The target was Group-specific protein from Fictibacillus: MKPSNIENYLDYLSSKGIRFEDGQVQFFLFGKHYCDASDVQVECAIEWMLKHQFGFDPSYFIELLKRLKEENAVSKKEAYHLFNRITSQSKKHA

The starting binder was a nanobody, numbered sequentially along its chain: QVQLVESGGGLVQAGGSLRLSCAASGSISSGSVFGWYRQAPGKQRELVAAITYQNSTVYADSVKGRFTLSRDNAKNTVYLQMNSLKPEDTAVYYCNVFRRGEYWGQGTQVTVSS

Structure prediction before any mutation:
């Protein structure tokens, strides 16, 4: 089986100074497997997690992936649109 | 090769508690993700909880607040504390380790009587 695009994406981030520990890399791969997510969906979730949680947040990452699958958001634009809604909802209080 | 051995299953009344253990033998790296899955009769296997090497956890909505997953890296063992058990928690519980691929235990039966 050829190397996953996720590993190539993480290598790219590493070249930009954004590095993940082996355990964090394995968790991203676990999330892709468990959520049956595409490489695009995983990459968008990682990018959004980094922007809004300032680092590795496994529960947030998994929630983003689950929401992408539930709403069948498959493009980068669709993913970010959904993520913007999620972020606005998390600021909402009862 | 990694071998996984689950223990701690059994019969318990609703509202009771059980603690499952999963011990890994063989070579396991610091990067692995441990998980517990369950499969009830006539249903698909579902993730119950997963834990990273750094002790970050993820739980299925149906068990949040009732189940607690913990990890002892020195012993290569994970523990699932199951409190406030309900009949719908009845299932075979499987330990899983993910590192690029998966390794599965043989399962341990949990039966919650009403």
């Amino acid at each position: 089986m050829k190397p996953s695009n996720i590993e190539n994406y993480l290598d790219y981030l590493s070249s930009k100074g954004i590095r993940f520990e082996d355990g964090q890399v394995q968790f991203f791969l676990f999330g892709k497997h468990y959520c049956d997510a595409s490489d695009v969906q995983v990459e968008c979730a990682i990018e959004w997690m980094l922007k809004h949680q300032f680092g590795f947040d496994p529960s947030y990452f998994i929630e983003l992936l689950k929401r992408l699958k539930e709403e069948n958001a498959v493009s980068k634009k669709e993913a970010y649109h959904l993520f913007n809604r999620i972020t606005s909802q998390s600021k909402k209080h009862a | 090769q990694v071998q996984l051995v689950e223990s701690g299953g059994g019969l318990v009344q609703a509202g009771g508690s059980l603690r499952l253990s999963c011990a890994a033998s063989g070579s396991i790296s610091s990067g692995s993700v441990f998980g517990w899955y369950r499969q009830a009769p006539g249903k698909q296997r579902e993730l119950v909880a997963a834990i990273t090497y750094q002790n970050s956890t993820v739980y299925a909505d149906s068990v949040k607040g009732r189940f607690t997953l913990s990890r002892d890296n020195a012993k290569n063992t994970v523990y699932l504390q199951m409190n406030s058990l309900k009949p719908e928690d009845t299932a075979v519980y499987y330990c899983n380790v993910f590192r690029r691929g998966e390794y599965w235990g043989q399962g341990t039966q949990v039966t919650v009587s009403s």

Every structure and binding effect described here was predicted by computation, not measured.

## Round 1: Val33 and Phe98

Changing the binder's Val33 to Ile and Phe98 to His was predicted to weaken binding greatly. Val33, in CDR1, had rested against target Phe27 and Phe30, and Phe98, in CDR3, against target Leu29, Phe30 and His33. The variant could not be placed reliably. A smaller, more polar ring may suit that largely hydrophobic helix poorly, though neither substitution was tested alone.

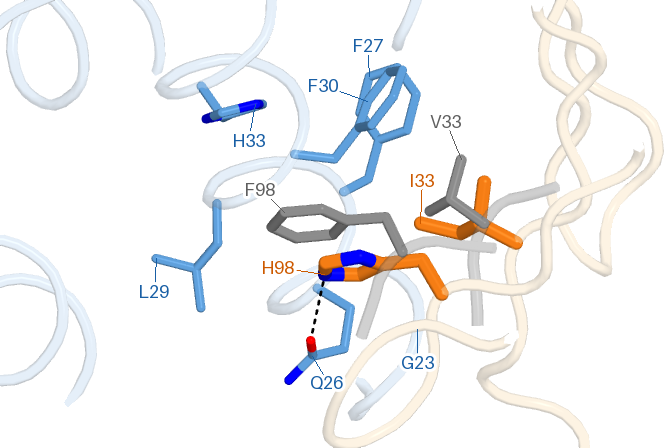
Val33 to Ile and Phe98 to His near target Phe27, Phe30 and His33, with old side chains gray, new ones orange and target residues blue. Here and below, any dashes link polar atoms that lie close in one sampled model; only those that persist from model to model count as bonds in the text.

## Round 2: Phe98

With only Phe98 to Ile, predicted binding was much weaker, and no dependable binding arrangement emerged. Isoleucine is hydrophobic too, which suggested that the patch around target Phe30 and His33 also needed a broad, flat ring.

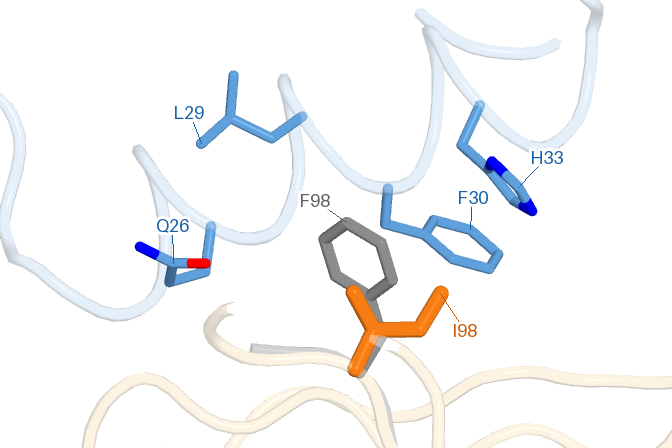
Phe98 to Ile beside target Leu29, Phe30 and His33.

## Round 3: Val33, Gln54 and Ser56

Val33 to Ile, Gln54 to Ile and Ser56 to Asp left predicted binding about the same and were not kept. Ile33 extended its reach to target Gln26. In CDR2, Ile54 gave up glutamine's hydrogen bond to target Glu21, while Asp56 met target Phe56 as binder Thr52 lost it. Gains and losses may have cancelled.

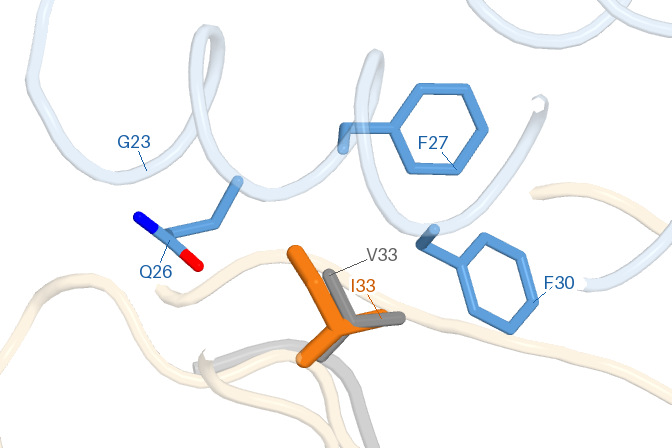
Val33 to Ile beside target Gln26, Phe27 and Phe30.

## Round 4: Val58

Val58 to Arg, in CDR2, had a strongly negative predicted effect. Valine had nestled against target Phe27 and Ile62, where a charged group would probably be costly to bury. The variant's placement was uncertain.

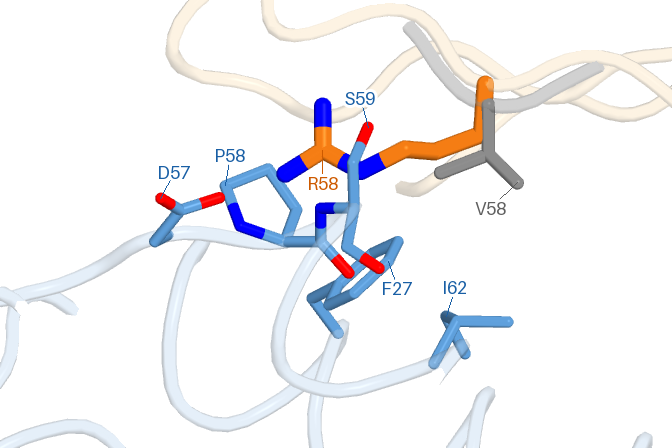
Val58 to Arg, overlaid on the parent's pose, near target Phe27 and Ile62.

## Round 5: Thr57, Phe98 and Glu102

A variant combining Thr57 to Leu, Phe98 to Leu and Glu102 to Asp was predicted to bind far worse. Thr57 had made a backbone hydrogen bond to target Ser59, and CDR3's Glu102 had leaned on and hydrogen-bonded to target His33. No trustworthy complex emerged, but losing the ring at 98 and shortening the acid at 102 were both plausible causes.

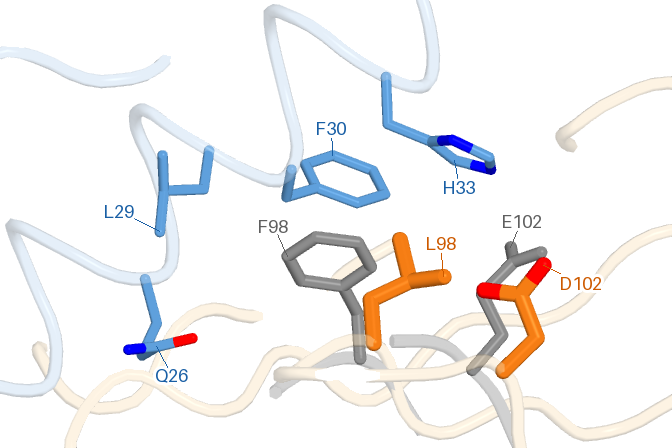
Phe98 to Leu and Glu102 to Asp, overlaid on the parent's pose, near target Phe30 and His33.

## Round 6: Phe98 and Arg99

Predicted binding was far weaker with Phe98 to Leu and Arg99 to Leu. Besides the aromatic ring, CDR3 lost the charge behind its salt bridge to target Asp22. Either loss could have mattered, and the new contacts could not be established.

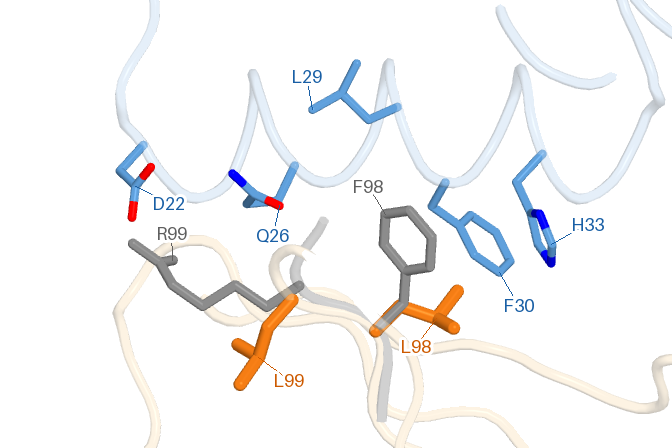
Phe98 to Leu and Arg99 to Leu, overlaid on the parent's pose, near target Asp22 and Phe30.

## Round 7: Ser29 and Thr52

Ser29 to Tyr with Thr52 to Ser had a roughly neutral predicted effect, so the starting design remained the parent sequence. Binder position 29 made no lasting contact in either form. Thr52 had lain against target Phe27 and Phe56, whereas the smaller serine only grazed Phe27. New packing between binder Val33 and target Gln26 may have compensated.

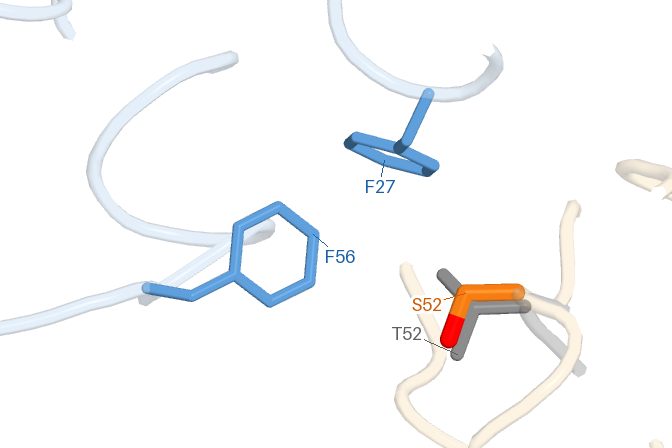
Thr52 to Ser beside target Phe27 and Phe56.

## Round 8: Thr52 and Val58

Thr52 to Asn and Val58 to Tyr were together predicted to strengthen binding, and both entered the parent sequence. Asn52 traded threonine's aromatic neighbors for target Gly23, hydrogen-bonding to its backbone. Tyr58 retained target Phe27 and Ile62 and added Ser59, its ring perhaps covering this surface better than valine had.

The pair apparently outweighed losses elsewhere: binder Ser56 left target Pro58, and binder Thr57 and Arg100 lost their backbone hydrogen bonds to target Ser59 and Gln26, respectively.

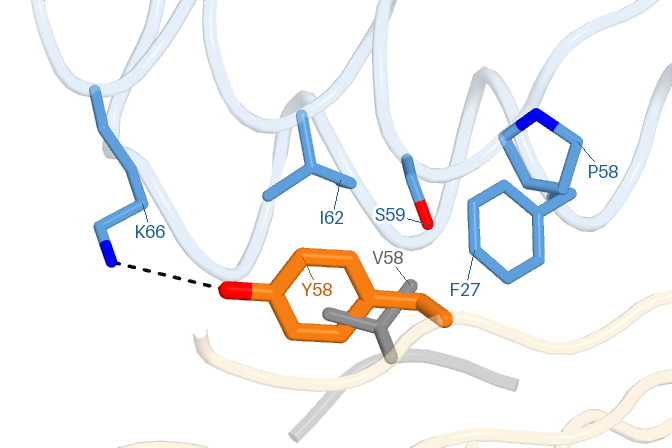
Val58 to Tyr beside target Phe27, Ser59 and Ile62.

## Round 9: Gly31 and Glu102

Gly31 to Leu plus Glu102 to Ser was predicted to weaken binding sharply. Gly31, in CDR1, had only brushed target Gln26, while Glu102 had held target His33. Serine was probably too short to do the same, although the variant's contacts were unresolved and leucine's role stayed open.

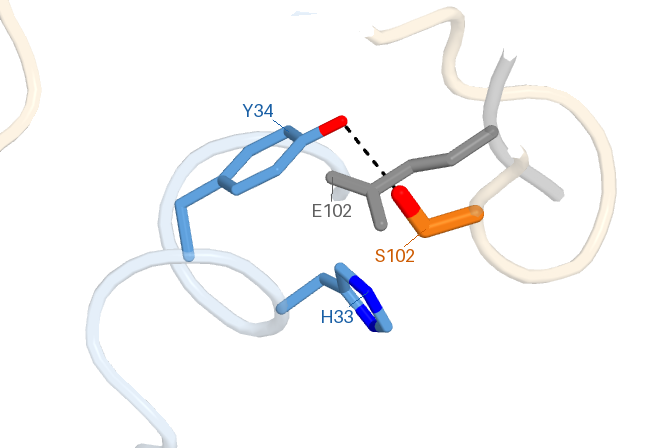
Glu102 to Ser near target His33 and Tyr34.

## Round 10: Ala50

After Ala50 to Arg, the nanobody was predicted to bind much worse and found no convincing fit. The small CDR2 alanine had sat against target Phe27 and Phe30, likely leaving little room for a long, charged side chain.

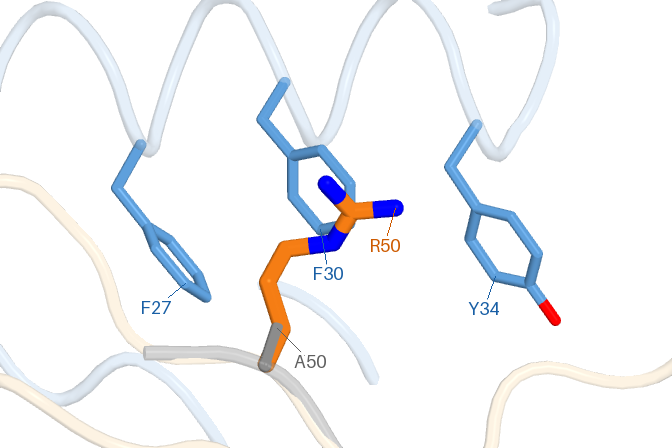
Ala50 to Arg, overlaid on the parent's pose, near target Phe27, Phe30 and Tyr34.

## Round 11: Ser56

Ser56 to Asp alone had a positive predicted effect and joined the parent sequence. Both side chains touched target Phe56, so the direct contacts did not explain the gain. Binder Asn52 now met target Phe27, hinting that the loop had settled differently. In round 3, the different surrounding sequence may have hidden or prevented this benefit.

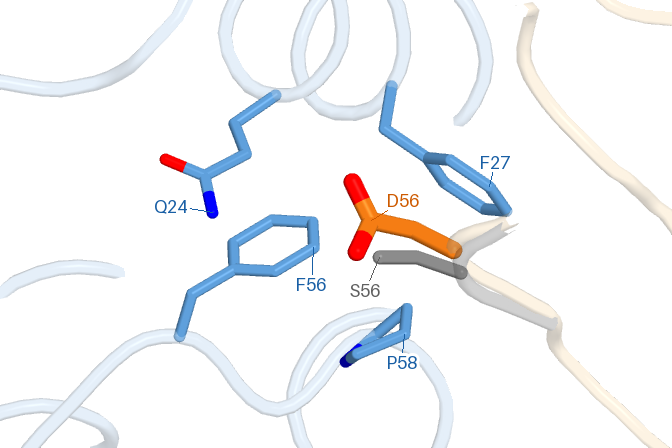
Ser56 to Asp near target Phe27, Phe56 and Pro58.

## Round 12: Gln54, Asp56 and Glu102

Combining Gln54 to Glu, Asp56 to Ser and Glu102 to Ser made predicted binding far weaker. Gln54 had touched target Glu21 and hydrogen-bonded to the target's Gly23 backbone; Glu54 hardly reached Glu21, possibly repelled by its like charge. Ser56 shifted from target Phe56 to Pro58, Ser102 let go of target His33, and binder Asn52 lost target Phe27. No single cause could be isolated.

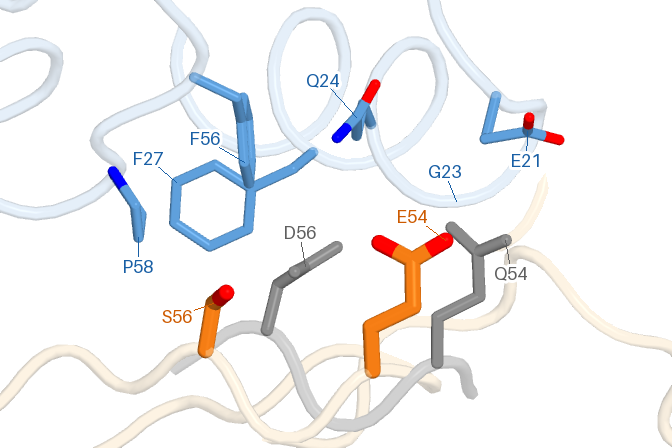
Gln54 to Glu and Asp56 to Ser near target Glu21, Gly23, Phe56 and Pro58.

## Round 13: Ile51 and Tyr58

The predicted effect of Ile51 to Pro with Tyr58 to Arg was strongly negative, and the complex was poorly defined. Ile51 had only skimmed target Phe27, but proline could have distorted the backbone. Arginine again put charge at a hydrophobic site, replacing a tyrosine that by now also hydrogen-bonded to target Glu63.

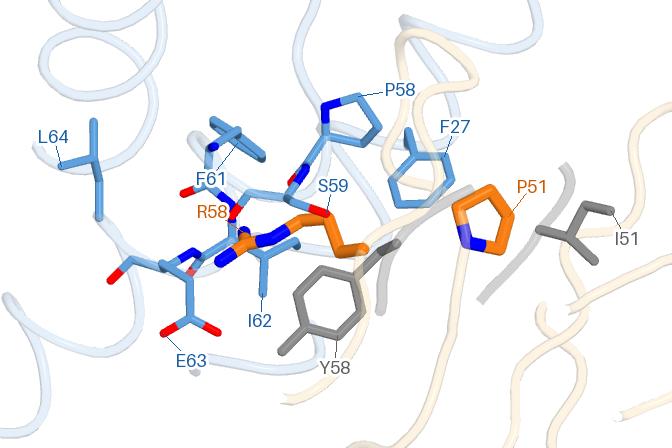
Tyr58 to Arg and Ile51 to Pro, overlaid on the parent's pose, near target Phe27, Ile62 and Glu63.

## Round 14: Asp56 and Phe98

Asp56 to Ser and Phe98 to Met were predicted to weaken binding greatly. Ser56 kept only glancing contact around target Phe56, and binder Asn52 stopped packing against target Gly23. Met98 reached target Phe30 and His33 but missed Leu29, consistent with a flexible chain covering less than a ring, though the reversal at 56 probably contributed too.

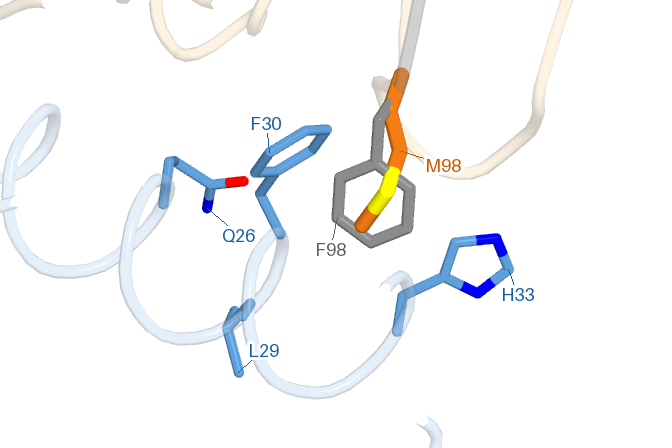
Phe98 to Met beside target Leu29, Phe30 and His33.

## Round 15: Ile51, Tyr58 and Tyr59

With Ile51 to Thr, Tyr58 to Leu and Tyr59 to Val, the design was predicted to bind worse. Binder positions 51 and 59 stayed at the fringe of the interface. Leu58 preserved hydrophobic contact with target Phe27 and Ile62 but lost Ser59 and, lacking a hydroxyl, the bond to Glu63. Binder framework residue Leu47 also lost a backbone hydrogen bond to target Tyr34.

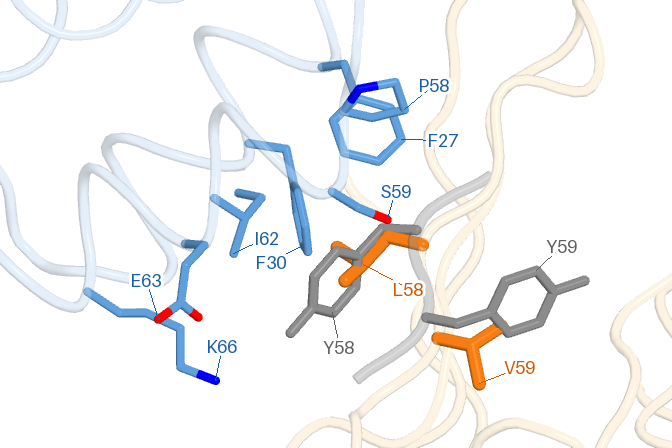
Tyr58 to Leu and Tyr59 to Val near target Phe27, Ser59, Ile62 and Glu63.

## Round 16: Gly31, Val33 and Phe98

Predicted binding was stronger with Gly31 to Leu, Val33 to Ile and Phe98 to Trp, and all were kept. Leu31 settled against target Asp22 and Gln26, Ile33 added target Phe27, and Trp98 covered target Leu29, Phe30 and His33 with a larger aromatic face. Binder Tyr59 gained a backbone hydrogen bond to target Ser59, while binder Asn52 lost its packing against target Gly23. The bulkier side chains probably filled the interface better, but their separate shares were unknown.

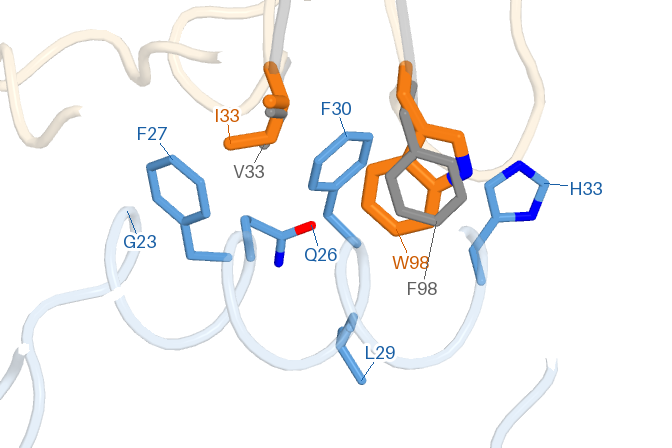
Phe98 to Trp and Val33 to Ile near target Phe27, Leu29, Phe30 and His33.

## What this target wants

The best design carried Leu31, Ile33, Asn52, Asp56, Tyr58 and Trp98. Its interface was modelled with confidence, and it was predicted to bind far better than the starting nanobody.

Its sequence was: QVQLVESGGGLVQAGGSLRLSCAASGSISSLSIFGWYRQAPGKQRELVAAINYQNDTYYADSVKGRFTLSRDNAKNTVYLQMNSLKPEDTAVYYCNVWRRGEYWGQGTQVTVSS

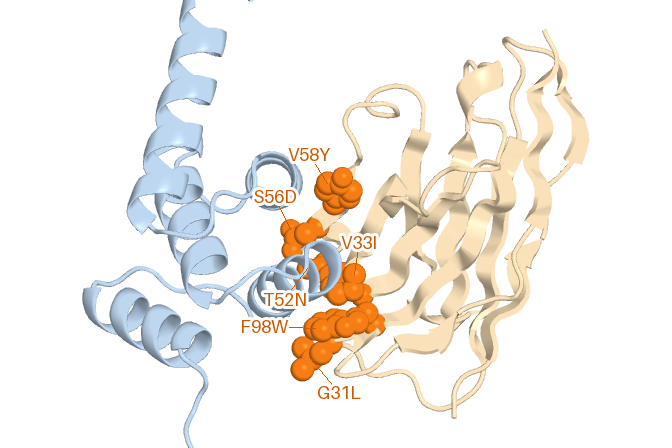
The final complex, with the target pale blue, the binder pale orange and side chains that differ from the start as orange spheres.

The predictions favored hydrophobic coverage of the target helix bearing Phe27, Phe30, His33 and Tyr34. On the binder, that meant a large aromatic residue at 98, valine or isoleucine at 33 and a small alanine at 50, supported by framework Tyr37 and Leu47 and, in the best combination, Leu31.

Around that core, they favored binder side chains that could both pack and hydrogen-bond: Tyr58 against target Phe27, Ile62 and Glu63, Asn52 at target Phe27 and the Gly23 backbone, and Glu102 at target His33. Binder Asp56, beside target Phe56, was the only substitution shown to improve predicted binding on its own.

The predictions argued against arginine at binder position 50 or 58 and isoleucine at 98. Histidine, leucine or methionine at 98 and shorter side chains at 102 also appeared only in designs with much weaker predicted binding, though always alongside other substitutions.